Biochemist: The target is acylphosphatase, a small enzyme that hydrolyses acyl phosphates, and the binder is an antibody Fv.

Target sequence: MYAIISGRVQGVFFRVNTKNKAYELGLTGWVKNRWDGKVEVACEGAKEKIDKMLEWLKKGPKYAKVTNVEHYFDVKEEGFQDFEIVF

Starting Fv: VH: QVQLQQSGPRLVRPSQTLSLTCAISGDSINKEGIFWSWIRQSPSRGLEWLGRTTYDDIWFDDYAVSVKSRITVNPDTSRNQFTLQLNSVTPEDTALYYCARDNDQDSLSASGFDYWGQGTLVTVSS VL: QSALTQPASVSGSPGQSITISCTGTSSDIGYNDYVSWYQQHPDKAPKVLLYEVSKRPSGVSSRFSGSKSGNTASLTISGLQAEDQADYHCSSLNSNNKDVFGGGTKLTVL

Where is the site?

Structural biologist: It spans the target's loop from R8 to F13, the adjoining helix, a second loop from P61 to K65, and F87. All structures and outcomes here come from computation, not from experiment. Binder residues are marked HC or LC, for heavy or light chain, and numbered sequentially along each; unmarked residues are the target's. Each mutant is built on the template, the best design so far, and compared with it.

Biochemist: Is binding enhanced by HC D102L together with LC N97D?

Structural biologist: No, it is predicted to be greatly diminished. In the template, HC D102 forms a salt bridge with K62 and a hydrogen bond with Y63, while LC N97 rests against R8 and Y63. Leucine can make neither polar bond, but the mutant cannot be placed reliably on the target, and neither substitution can be blamed alone.

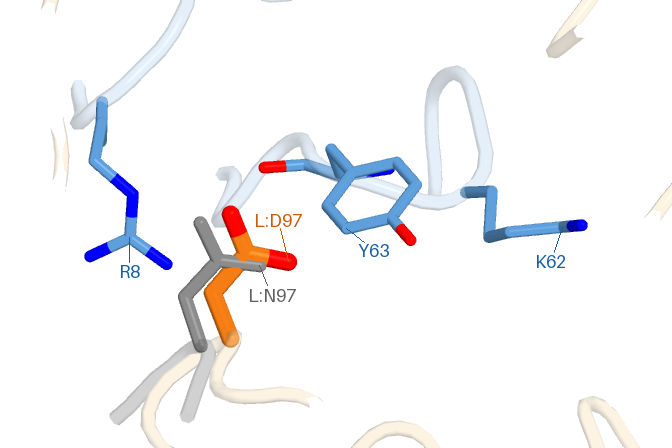
LC N97D near R8, K62 and Y63, with the old side chain gray, the new one orange and target residues blue. The close-ups each come from a single predicted structure, whose polar contacts are dashed; the discussion ignores those that don't recur across predictions.

Biochemist: Were the binder to carry HC D104S, how would it fare?

Structural biologist: Likely on par with the template, which stays. This CDR-H3 aspartate touches Y63, and serine touches both K62 and Y63, so the charge seems dispensable.

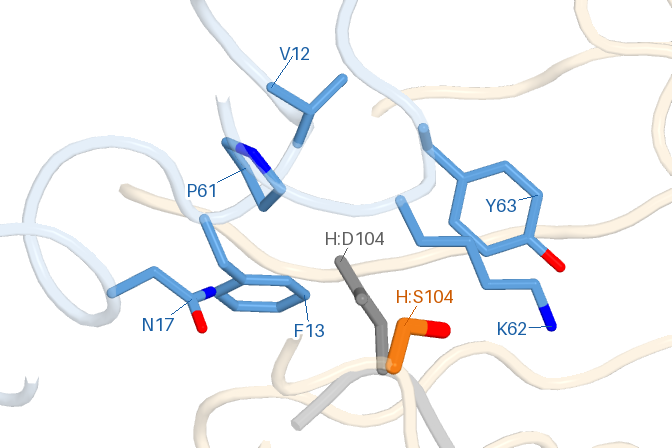
HC D104S with the target's F13, N17, K62 and Y63.

Biochemist: Tell me if LC L93V compromises binding.

Structural biologist: It doesn't; it strengthens predicted binding and joins the template. Valine keeps leucine's contacts with K62 and Y63. Elsewhere in CDR-L3, LC N96 gains a hydrogen bond to K65 and LC D99 now presses against Y63, so the shorter side chain may let the loop settle closer.

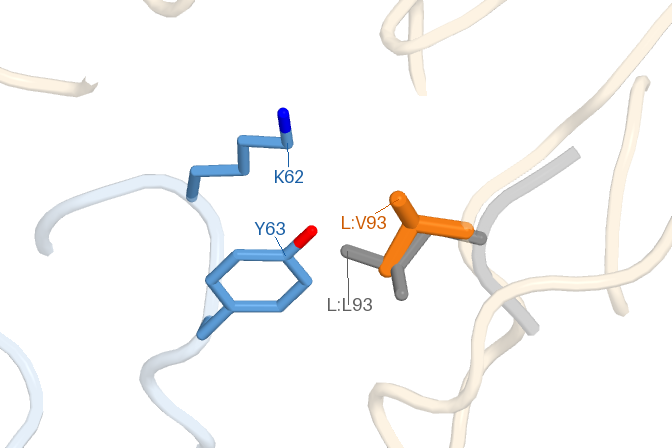
LC L93V beside the target's K62 and Y63.

Biochemist: Up, down or flat: how does HC D102L with LC D99I affect binding?

Structural biologist: Sharply down in the prediction, with no trustworthy model of the complex. Both aspartates hydrogen-bond to Y63 in the template, and HC D102 also pairs with K62. Removing both polar partners may be too much, though the effect of each substitution is unresolved.

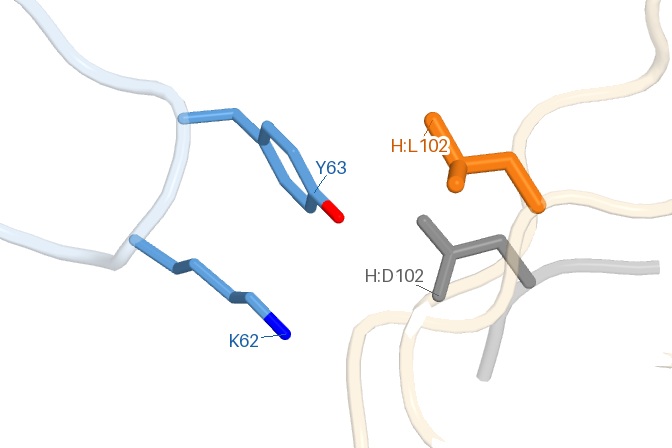
HC D102L beside the target's K62 and Y63.

Biochemist: Would HC D57Q compromise the binder's hold?

Structural biologist: Yes, the hold is expected to weaken. Glutamine in this CDR-H2 position still meets F87 but loses the salt bridge to R15. Neighbouring HC D56 also loses its contact with G11 and its hydrogen bond to the F13 backbone, so the cost may extend beyond the charge.

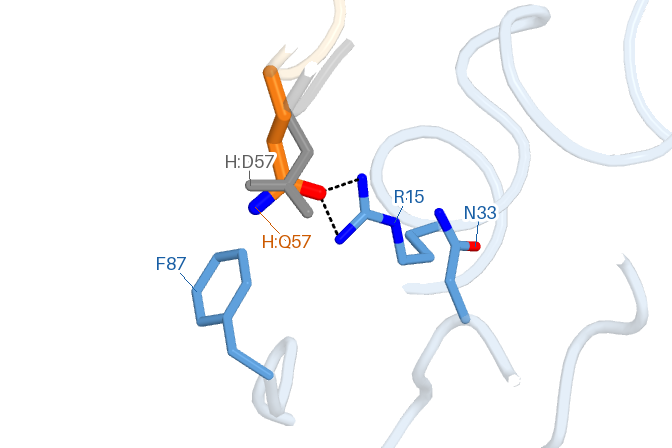
HC D57Q with the target's R15, N33 and F87.

Biochemist: Where does HC F35Y stand relative to the template?

Structural biologist: Level with it in predicted binding, so phenylalanine stays. The CDR-H1 ring keeps F13 and Y63 but leaves V12, while HC D104 gains a hydrogen bond to N17. The loss and gain may cancel.

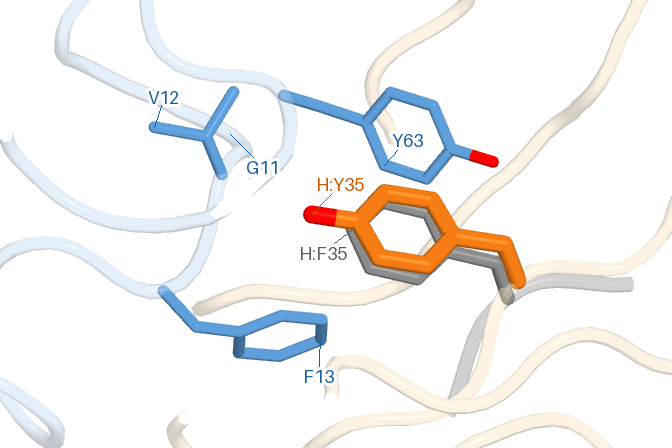
HC F35Y among the target's G11, V12, F13 and Y63.

Biochemist: Is binding enhanced by LC N97K?

Structural biologist: Yes, computed binding is enhanced, and the lysine is carried forward. In this template, asparagine touches Y63 and hydrogen-bonds to the A64 backbone. Lysine bonds to the backbones of both K62 and A64 and lies along Y63, A64 and K65. Its reach apparently outweighs a lost contact between HC E32 and F13.

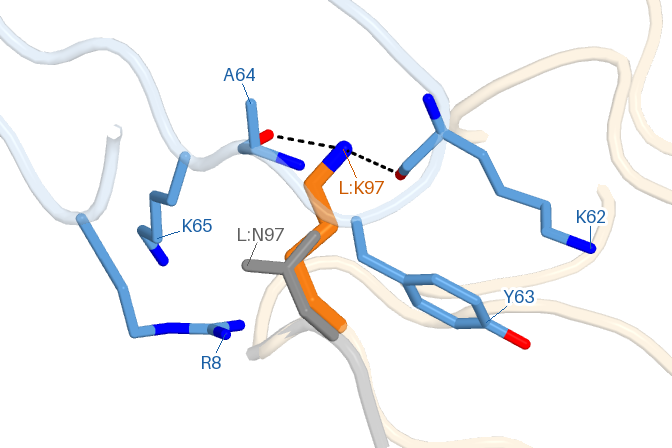
LC N97K with the target's R8 and K62 to K65.

Biochemist: Were that position to carry leucine, LC K97L, how would it fare?

Structural biologist: Likely worse than the template. Leucine still lies along Y63 to K65 and adds R8, but both backbone hydrogen bonds vanish, as does the bond from LC N96 to K65. Packing alone seems a poor replacement for lysine's amino group.

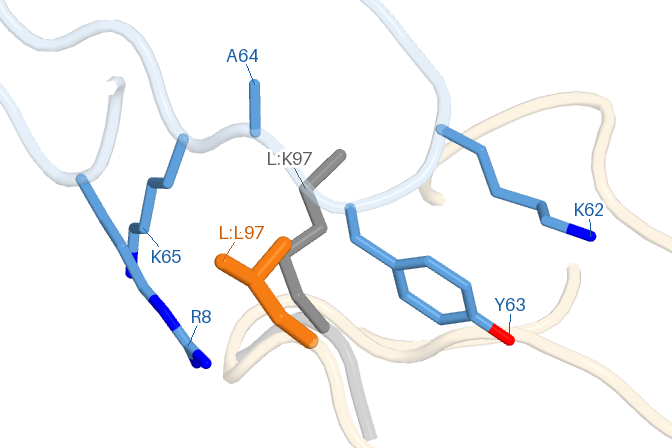
LC K97L with the target's R8 and K62 to K65.

Biochemist: Tell me if HC G33M compromises binding.

Structural biologist: It doesn't; modelled binding strengthens, and this mutant becomes the template. Glycine at this CDR-H1 position only grazes F13. Methionine reaches F13, V16 and N17, plausibly covering a largely hydrophobic patch where the target's loop meets its helix.

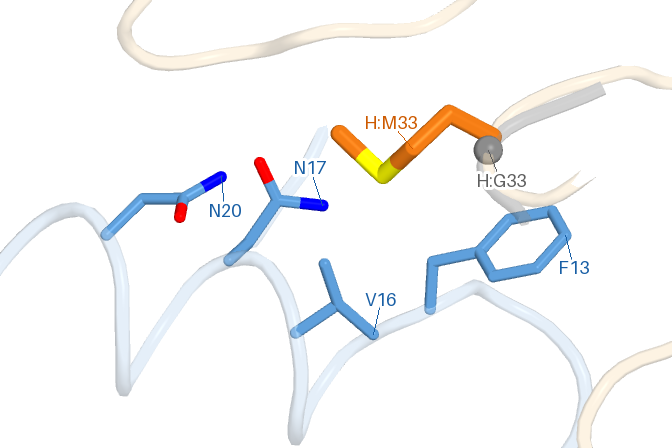
HC G33M with the target's F13, V16, N17 and N20.

Biochemist: Up, down or flat for HC D102M?

Structural biologist: Flat, by prediction, so aspartate stays. Methionine gives up the K62 salt bridge and Y63 hydrogen bond but nestles against both residues, and LC N96 gains a backbone hydrogen bond with R8. The charge therefore looks replaceable here, and its loss alone is unlikely to explain the two mutants carrying HC D102L.

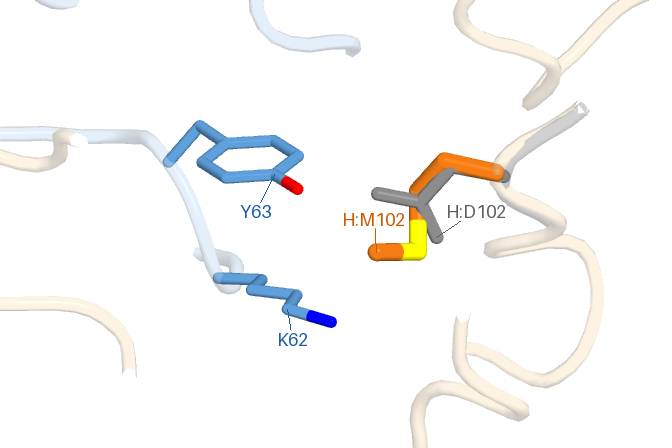
HC D102M beside the target's K62 and Y63.

Biochemist: Would HC D57S loosen the binder's hold?

Structural biologist: Unlikely; the predicted hold stays about the same, and the template is unchanged. In this template's model, the aspartate only touches F87. Serine trades that for a hydrogen bond to R15, and the bond between LC N96 and R8 appears again. Engaging R15 may be why serine is tolerated where glutamine is not.

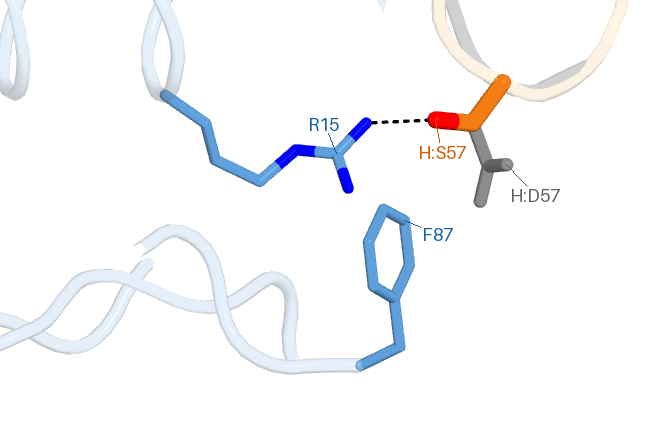
HC D57S with the target's R15 and F87.

Biochemist: Where does LC Y34E stand?

Structural biologist: Level with the template in the calculation, and it is not kept. Either side chain at this CDR-L1 position leans on K62. Glutamate could in principle pair with that lysine, but no salt bridge appears.

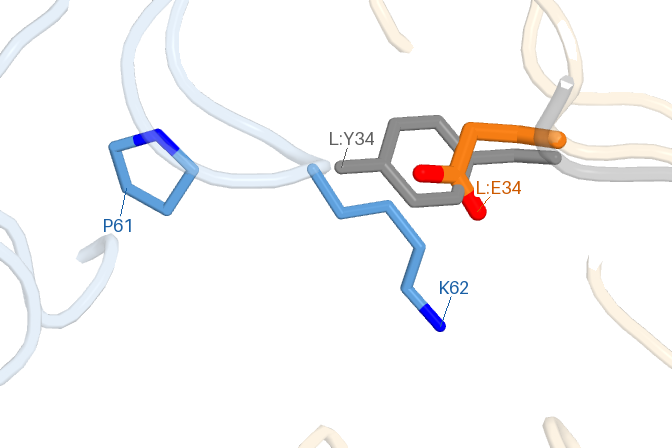
LC Y34E beside the target's P61 and K62.

Biochemist: Is binding enhanced by HC T54D together with HC I58E?

Structural biologist: Yes, predicted binding is enhanced, and both CDR-H2 substitutions enter the template. Aspartate touches F13 as threonine does, HC position 58 has no consistent target contact either way, and HC M33 loses N17. These contacts don't explain the gain, and neither substitution can take sole credit.

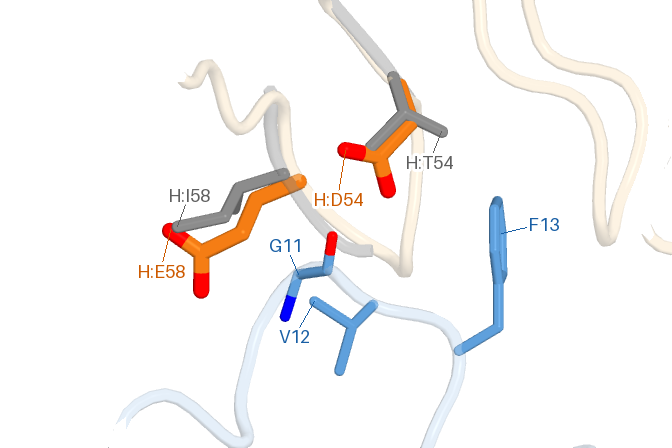
HC T54D and HC I58E with the target's G11, V12 and F13.

Biochemist: Were the binder to carry HC D54Y, how would it fare?

Structural biologist: Far worse than the template, according to the prediction. Tyrosine keeps F13, touches G11 and hydrogen-bonds to its backbone, and new bonds link HC R52 to Y63 and HC D56 to the V12 backbone. HC R52 even escapes the like charge of R8. However, HC F35 loses V12, and HC D56 loses its backbone hydrogen bond with R15. The bulky ring may shift the fit around this loop, though the contacts hardly account for so large a drop.

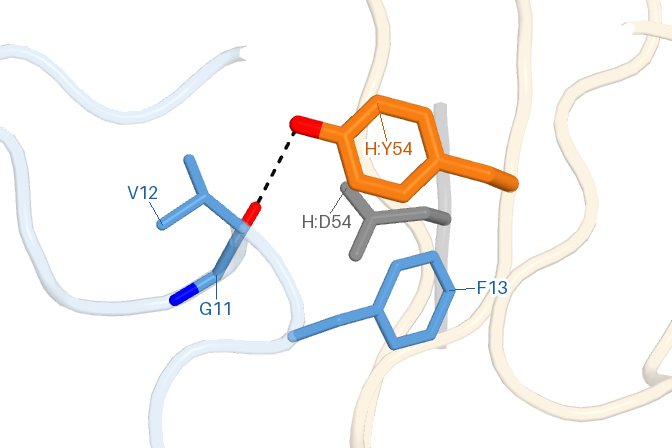
HC D54Y with the target's G11, V12 and F13.

Biochemist: Would LC K97N compromise the hold?

Structural biologist: Yes, the computed hold weakens, so lysine stays. Asparagine touches Y63 and K65 and keeps the A64 backbone bond, but loses the bond to K62 and the packing against A64. That agrees with the opposite substitution on the earlier template.

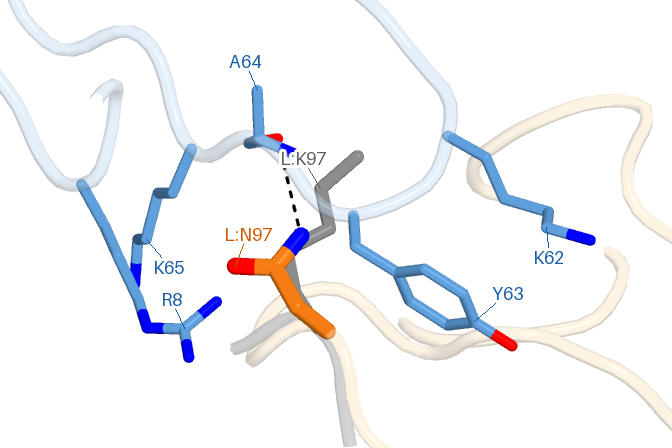
LC K97N with the target's R8 and K62 to K65.

Biochemist: Which design ranks highest overall?

Structural biologist: The one carrying HC G33M, HC T54D, HC I58E, LC L93V and LC N97K. It is predicted to bind far better than the start, and its interface is modelled with confidence.

Its sequence: VH: QVQLQQSGPRLVRPSQTLSLTCAISGDSINKEMIFWSWIRQSPSRGLEWLGRTDYDDEWFDDYAVSVKSRITVNPDTSRNQFTLQLNSVTPEDTALYYCARDNDQDSLSASGFDYWGQGTLVTVSS VL: QSALTQPASVSGSPGQSITISCTGTSSDIGYNDYVSWYQQHPDKAPKVLLYEVSKRPSGVSSRFSGSKSGNTASLTISGLQAEDQADYHCSSVNSNKKDVFGGGTKLTVL

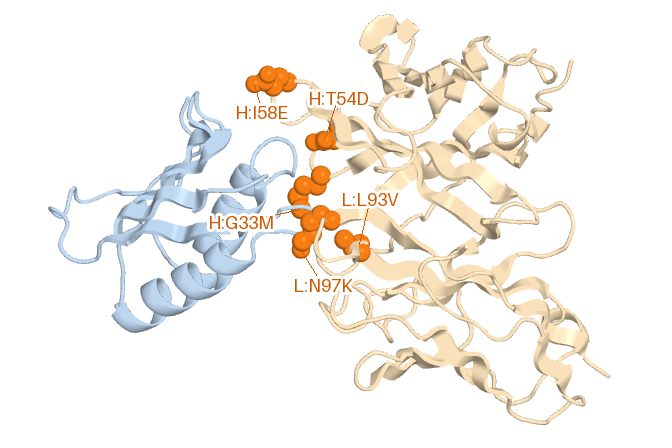
The whole final complex, with the target pale blue, the binder pale orange and side chains that differ from the start as orange spheres.

Biochemist: What does this target want from a binder?

Structural biologist: The predictions favor a grip on both loops. On the K62 to K65 stretch, they prefer compact valine to leucine at LC 93, and a long hydrogen-bond donor, lysine, at LC 97 to reach the backbone. HC D102 and LC D99 supply polar partners for Y63, although methionine serves about as well at HC 102.

Around F13, they favor a hydrophobic side chain, methionine, at HC 33 and an aromatic ring at HC 35 spanning F13 and Y63. An acidic CDR-H2 suits this side too: HC D56 and HC D57 pair with R15, serine is tolerated at HC 57, and HC D54 and HC E58 are supported only as a pair.

They disfavor tyrosine at HC 54, glutamine at HC 57, leucine or asparagine at LC 97, and HC D102L combined with either LC N97D or LC D99I. Extra hydrogen bonds or a nearby opposite charge do not by themselves ensure better predicted binding.